Mutating an antibody Fv against a Veillonella DUF1934 domain-containing protein

Target, the DUF1934 domain-containing protein from Veillonella: MEQIKRKDETLYIGSDWSRVYEIKGMDLKDATAICKFRDTNDTLLIEAECTIQDNRIYLTVKSALSLKIPRGVKQGKYDIFLIGNTYTYKIMMGSITFIPDVSMH

Starting Fv, with VH and VL each numbered sequentially: VH: QVQLQQSGAELSKPGASVKMSCKASGYSFAYFDMHWIKQRPGQGLEWIGYINAYDGDTEYNQNFKDKATLTADKSSSTAYMELSSLTSEDSAVYYCARSEQGFDYWGQGTTLTVSS VL: DIQLTQSPSSLAVSAGDNVTMSCKSSQSLSKEFVVTELGAWYQQKPGQSPKLLIYWNEVRYSGVPDRFTGSGSGTDFTLTISRVQVEDLAIYYCHQDDDGSTFGGGTKLEIK

Predicted structure:
């Protein structure tokens, strides 16, 4: 396994957040994906909903889930793990900026 | 209804600077990145850069780093692009575009003509 | 940054024909496995701004007719237009932001 993809992200609290990534070179049958968001002190904030179809990983943070991020938290980090029967790989990581909502809903 | 309204056509001389605007309506301006795209007459699309409308953070295509400056004003829901040291190669239509999944809304474009 | 090579550069077809255009990245695939973001397609009719047709390689944007179909893998992807209509006269651009943000050179579609 050669390299972890690094991509910095922005999440707008109170809005839906969705990403899709395609994995080449690995069979994703029976695999699961995990995407966790932490603050700069490594405290878990939220976990994205992850589904796998064929060779693609779909990540979603619905607006209601993003509202659970404490309003004082403006910076964090995330990673994505791919977990199969015989392996666990970190496939992505990055920093994430949390933009607070104005409507406070 | 989401709308991006760009400022009118510009006629400039070589060596000058120009600042054009992109006013957003129908959505929360600070919640989406604003991108800028160049299209010279009869040519394709070239990405210039984006600005995070909430905090003003920017990223540029390396080819435009010394050419374009992006700013945004949250209170007026307006993004700006300034082009400096103009040459005839800067004659083009410039689009602003909102980013969500892809560039889902585009402005109508601002035509810049640089002539001696 | 990934360069996108779009082909063909132009097409002239009759109404009712099916057409396919492709977008191929400069990205090397010599790694054991690769994580990629998916691409998009835009339509630009004469005198108009571009419009989003397809994102995530295959998902039609709201209001796009089902005769527009995206397919492909990673940053190598295609647009198919079935039963081409006169109003489909446009230049079509692919786009990727997996590494940088780049557009393909365009495919001009003419209807005869």

The structures and binding effects described here were all predicted by computer, and none is an experimental finding.

Round 1. VH Y54W and VL F33L/L38E were made together. VH Y54 had rested on target I99 and P100, VL F33 on G25, M26 and I91, and VL L38 on V20, E22 and R56. Introducing them sharply lowered predicted affinity. No reliable complex emerged, so the cause was unclear, and the starting design remained the parent sequence.

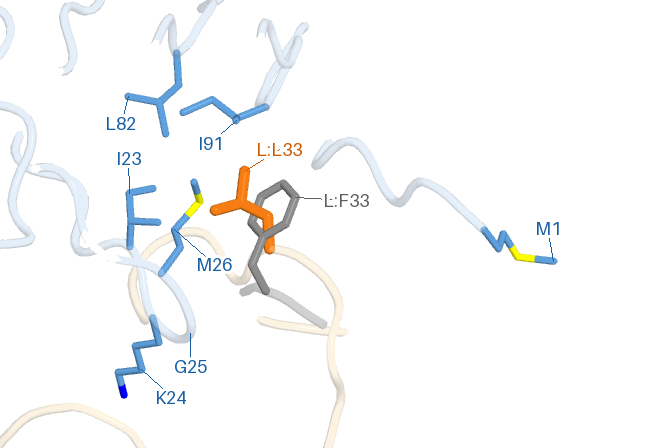
VL F33L near target G25, M26 and I91, with the old side chain gray, the new one orange and target residues blue. Dashes in these pictures mark polar contacts in a single prediction; the description keeps to bonds found in a majority of the models.

Round 2. VH Y54Q alone replaced the CDR-H2 ring lying against target I99 and P100. The variant probably bound about as strongly, and was not kept. Glutamine held on to I99 but lost P100, suggesting that the ring was dispensable.

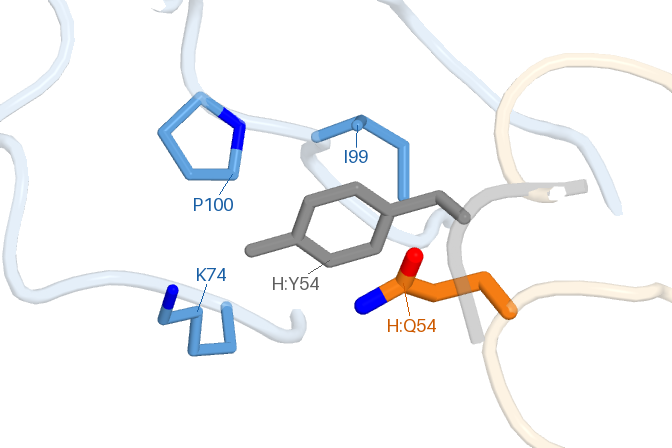
VH Y54Q beside target I99 and P100.

Round 3. VH Y31I was combined with VL E32M/E37Y. VH Y31 had packed against target Y12 and D101 and hydrogen-bonded to the V102 backbone. VL E32 had grazed K24 and G25, while VL E37 lay against Y21 and formed a salt bridge with K7. As I read the prediction, this was a large loss for binding. Without a dependable model of the complex, I could not single out a mutation.

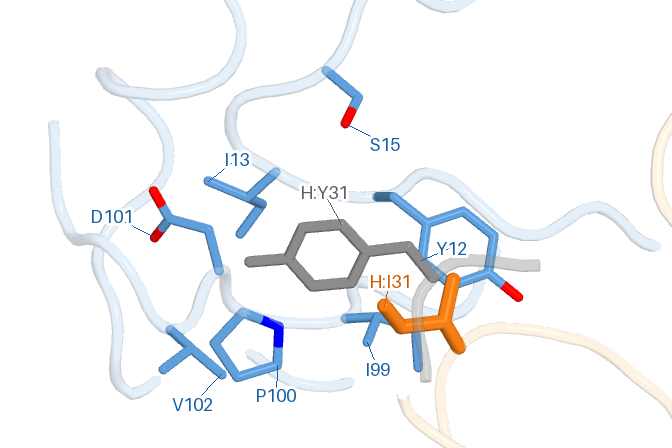
VH Y31I with target Y12, D101 and V102.

Round 4. VH Q101N and VL E37T shortened the residues that bonded to the target S18 backbone and to K7, respectively. For this pair, computed binding was steady, and the parent sequence stayed. The asparagine only brushed S18, and the threonine kept Y21 but lost the salt bridge. Neither polar link seemed essential.

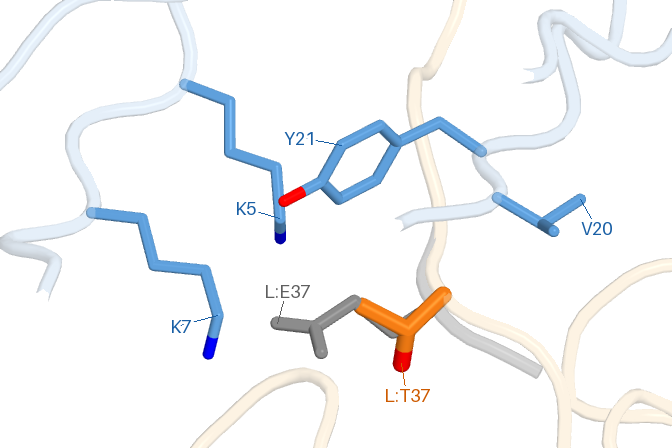
VL E37T near target K7 and Y21.

Round 5. VH Y31T put a small side chain where tyrosine had reached target Y12, D101 and V102. In the model it neither helped nor hurt binding, and it was set aside. Threonine retained only the Y12 packing, so tyrosine's other contacts probably added little.

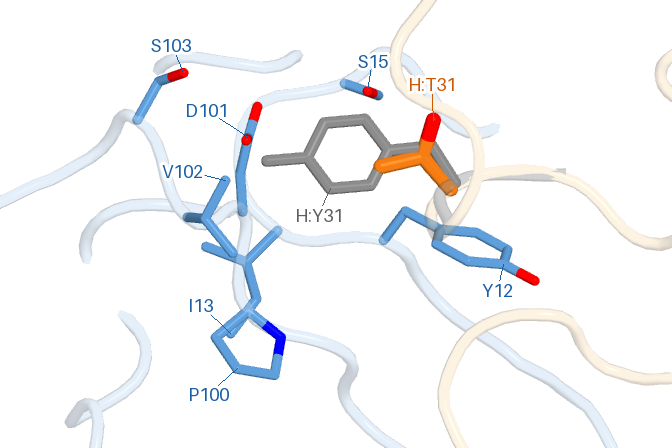
VH Y31T near target Y12, D101 and V102.

Round 6. VL L38R changed only the CDR-L1 leucine lying against target V20, E22 and R56. The substitution greatly reduced predicted affinity and gave no trustworthy pose. A charged group may be poorly tolerated against V20, which would also fit L38E in round 1, and arginine could additionally repel target R56.

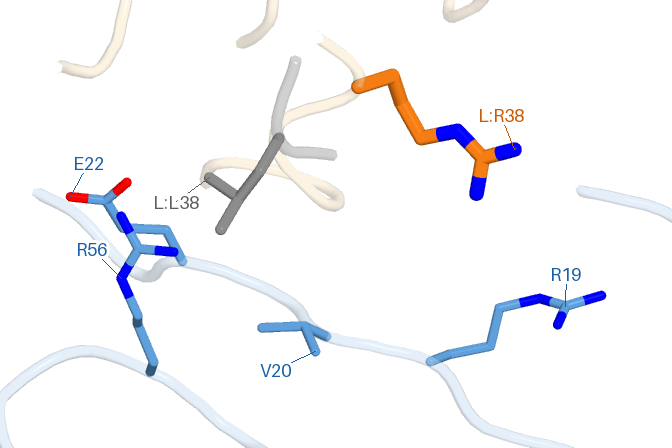
VL L38R among target V20, E22 and R56.

Round 7. VH Y31R was paired with VL W56G, which removed the CDR-L2 ring covering target S18, R19 and V20. Introducing both raised predicted affinity, and this became the parent sequence. VH R31 kept tyrosine's packing on Y12 and made hydrogen bonds with Y12 and S15. VL G56 gave up the ring's contacts, and the VH Q101 bond to S18 disappeared. The arginine's polar reach seemed the likelier benefit, though it was not tested alone.

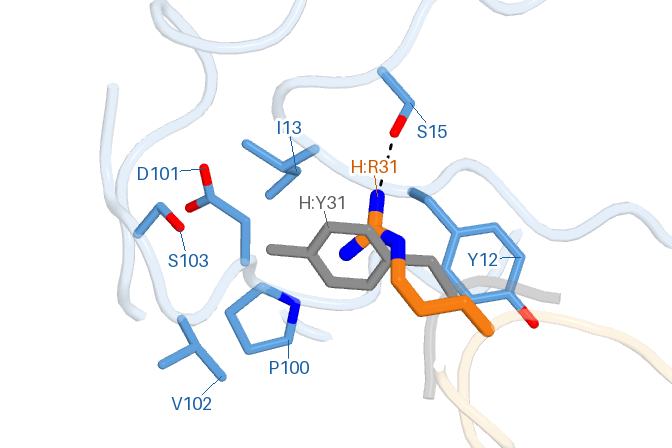
VH Y31R with target Y12, S15 and D101.

Round 8. VL F33Y added a hydroxyl to the ring sitting against target E2, I23, G25, M26, Y89 and I91. The variant probably bound as strongly as the parent sequence and was not adopted. Tyrosine stayed on M26, Y89 and I91 and bonded to the Q3 backbone, perhaps offsetting the packing it lost.

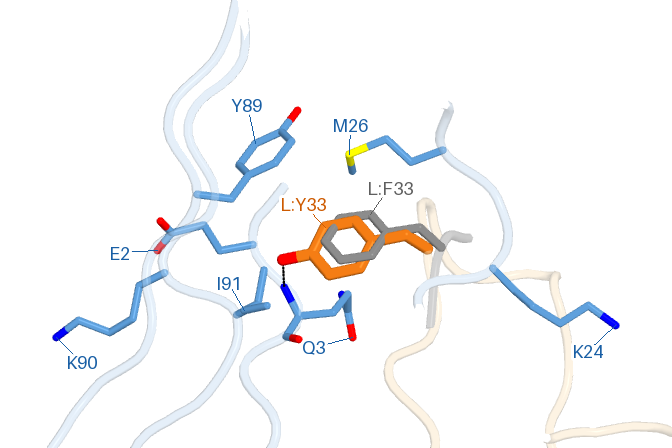
VL F33Y near target Q3, M26, Y89 and I91.

Round 9. VL V34Q altered a CDR-L1 residue that paired its backbone with target K24 and also packed against it. To my eye, the prediction was a clear loss for binding. The backbone bond survived but the packing did not. Valine's preference for an extended backbone may also have mattered.

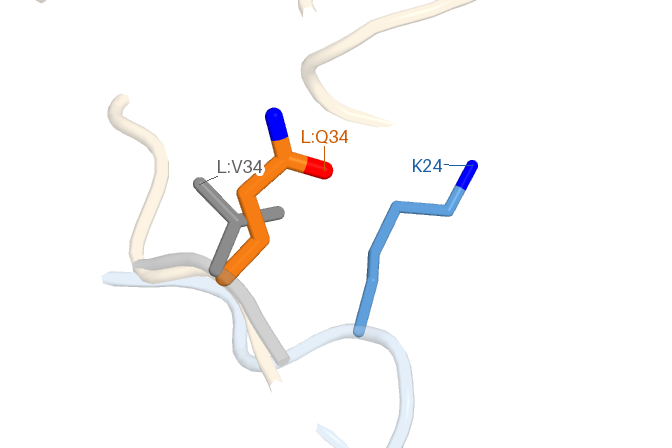
VL V34Q beside target K24.

Round 10. VH D33E lengthened a CDR-H1 acid that only skimmed target Y12. Modelled binding was steady, and the mutation was dropped. Glutamate made glancing contact with T10 and Y12, apparently too little to matter.

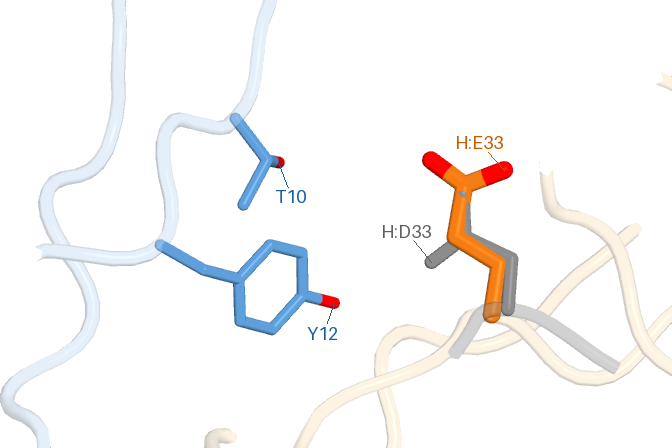
VH D33E near target T10 and Y12.

Round 11. VL T36R/E37S changed neighbours in CDR-L1. T36 had bonded to the target E22 backbone through both main chain and side chain, and E37 had engaged K7 and Y21. The pair badly hurt predicted binding. Arginine kept only the main-chain bond, while serine lost the salt bridge and most of the packing. Since E37T had been tolerated in round 4, I suspected the lost Y21 packing or the change at VL 36.

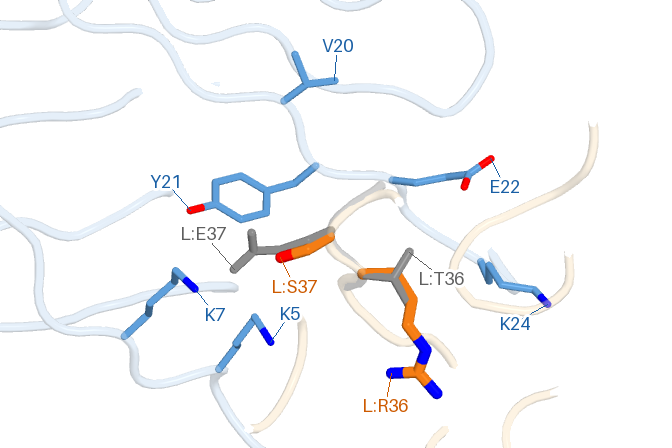
VL T36R/E37S with target K7, Y21 and E22.

Round 12. VH N52R was combined with VL V34Q/N57D. VH N52 had hydrogen-bonded to target T10, VL V34 had lain against K24, and VL N57 had just reached R56. The substitutions enhanced predicted affinity, and all three entered the parent sequence. VH R52 packed against and bonded to T10 and T97, while VH R31 gained a salt bridge to D101. VL D57 paired with target R56, despite the like charge of nearby E22. VL Q34 again kept only its backbone bond. Given round 9, the gain probably came from N52R, N57D or both.

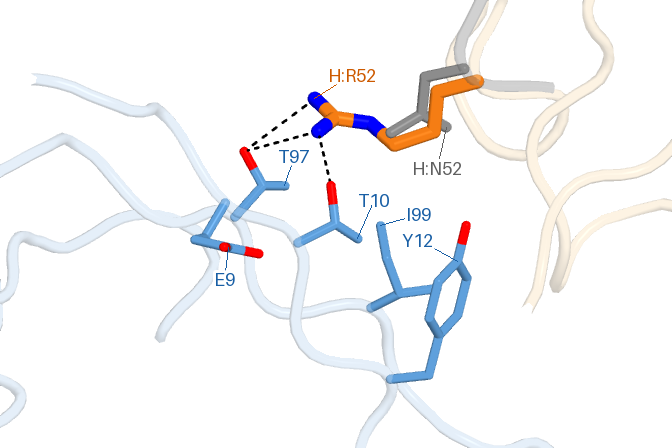
VH N52R with target T10 and T97.

Round 13. VL T36M/L38Y/D97E changed the threonine bonded to target E22, the leucine on V20 and R56, and a CDR-L3 acid at the edge of K7. Introducing them lowered computed affinity substantially. Tyrosine spread onto Y21 and E22 and bonded to R56, and VL E97 made a backbone bond to K7. Methionine, however, lost threonine's side-chain bond, and VH R52 lost its bond to T97. The bulkier residues may have shifted the fit.

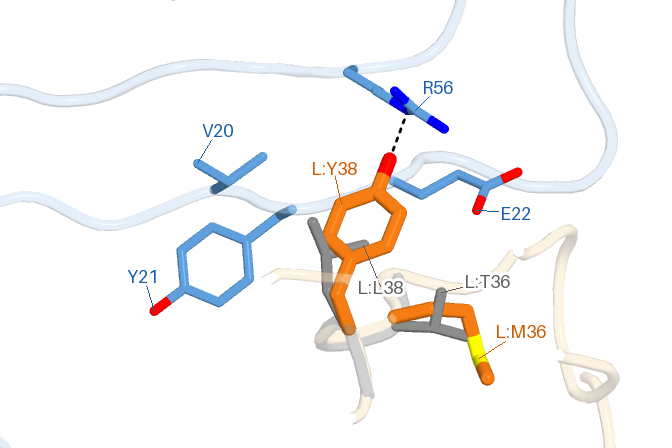
VL T36M/L38Y along target V20, Y21, E22 and R56.

Round 14. In VL Q34T/V35L/D98Q, Q34 had paired with the target K24 backbone, V35 had nestled among K5, Y21, I23, I91 and M92, and D98 had formed a salt bridge with K5. The variant probably bound far less strongly. No convincing complex was obtained, leaving crowding at VL 35 and the lost charge as guesses.

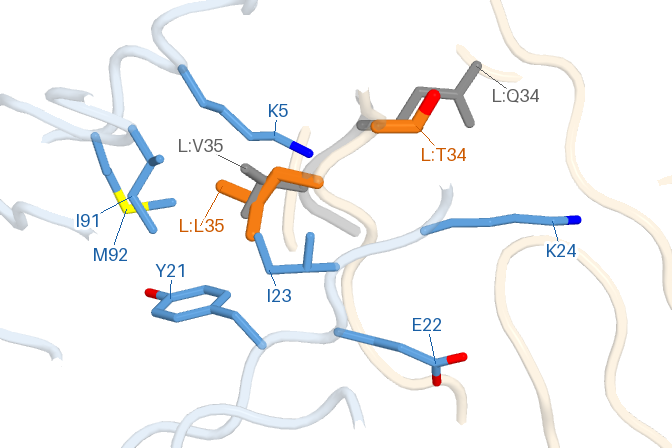
VL Q34T/V35L near target Y21, I23, K24 and M92.

Round 15. VL S30G/D57S/D98Y replaced a serine grazing target M1 and the acids paired with R56 and K5. The way I saw it, this was a large predicted loss for binding. Glycine made no lasting contact, serine hardly reached R56, and tyrosine merely leaned on K5. Losing those salt bridges together was a plausible cause, though other contacts also shifted.

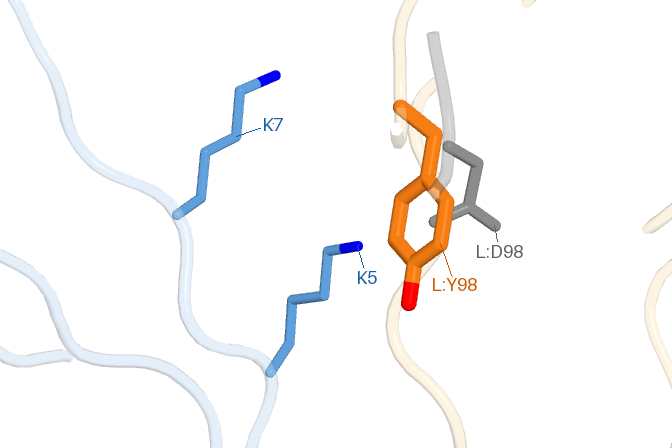
VL D98Y near target K5 and K7.

Round 16. VL G56W put the original tryptophan back where glycine had only faint contact with target R56. Predicted binding was higher, and this became the parent sequence. The ring covered S18 and V20, and the VH Q101 bond to S18 returned. Covering that surface evidently helped, which suggested that round 7 had gained through Y31R and in spite of W56G.

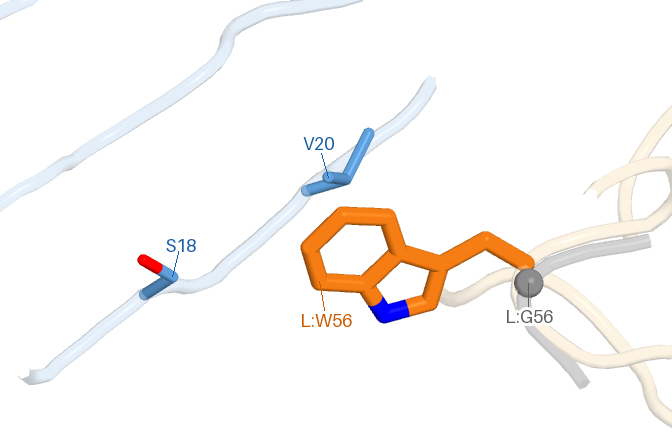
VL G56W against target S18 and V20.

Round 17. VH R31Q/D33N and VL D98F each removed a charge. VH R31 had bonded to target S15, D101 and the backbones of Y12, I13 and P100, VH D33 to Y12, and VL D98 to K5. The combination hurt modelled binding and was not kept. Glutamine retained only Y12 packing and the P100 bond, while asparagine still bonded to Y12. Phenylalanine packed on K5, Y21 and M92, and VL D99 took over the K5 salt bridge, but VL E37 lost K7. The depleted network at VH 31 was my main suspect.

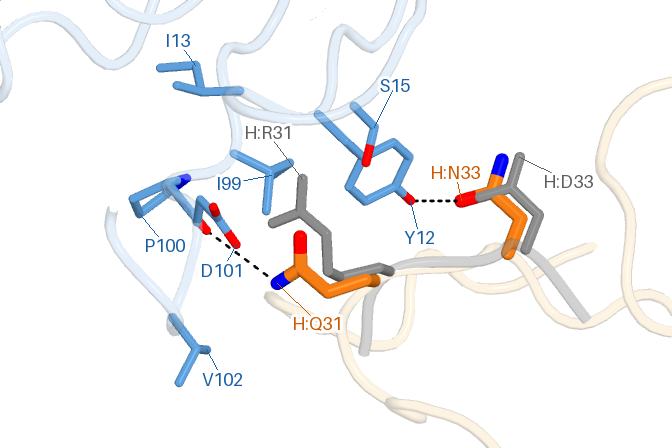
VH R31Q/D33N with target Y12, S15, P100 and D101.

The best design came from round 16. It carried VH Y31R/N52R and VL V34Q/N57D, and was predicted to bind far better than the start, with a confidently modelled interface.

Its sequence: VH: QVQLQQSGAELSKPGASVKMSCKASGYSFARFDMHWIKQRPGQGLEWIGYIRAYDGDTEYNQNFKDKATLTADKSSSTAYMELSSLTSEDSAVYYCARSEQGFDYWGQGTTLTVSS VL: DIQLTQSPSSLAVSAGDNVTMSCKSSQSLSKEFQVTELGAWYQQKPGQSPKLLIYWDEVRYSGVPDRFTGSGSGTDFTLTISRVQVEDLAIYYCHQDDDGSTFGGGTKLEIK

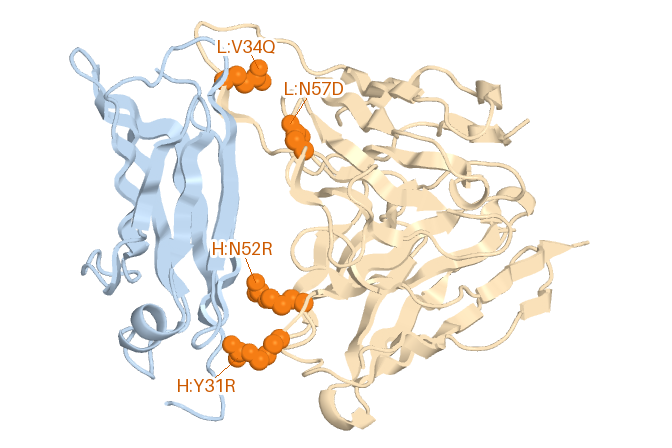
The final complex, with the target pale blue, the Fv pale orange and side chains that differ from the start as orange spheres.

The predictions favored a CDR-L1 that paired its backbone with target E22 and K24 through VL 36 and 34, surrounded by nonpolar packing. That meant an aromatic ring at VL 33 against M26 and I91, valine at VL 35 against Y21, I23 and M92, and leucine at VL 38 and tryptophan at VL 56 over V20. They also favored long, basic hydrogen-bond donors at VH 31, near Y12, S15 and D101, and at VH 52, near T10 and T97. Acids at VL 57 and 98 suited target R56 and K5, although the evidence for these acids and both arginines came from combined mutations. VH 54 and 101 and VL 37 tolerated modest changes.

The clearest thing to avoid was arginine at VL 38. Other replacements there, and larger residues at VL 35 or 36, appeared only in combinations with large predicted losses. VL Q34 remained in the best design, but the one isolated comparison favored valine.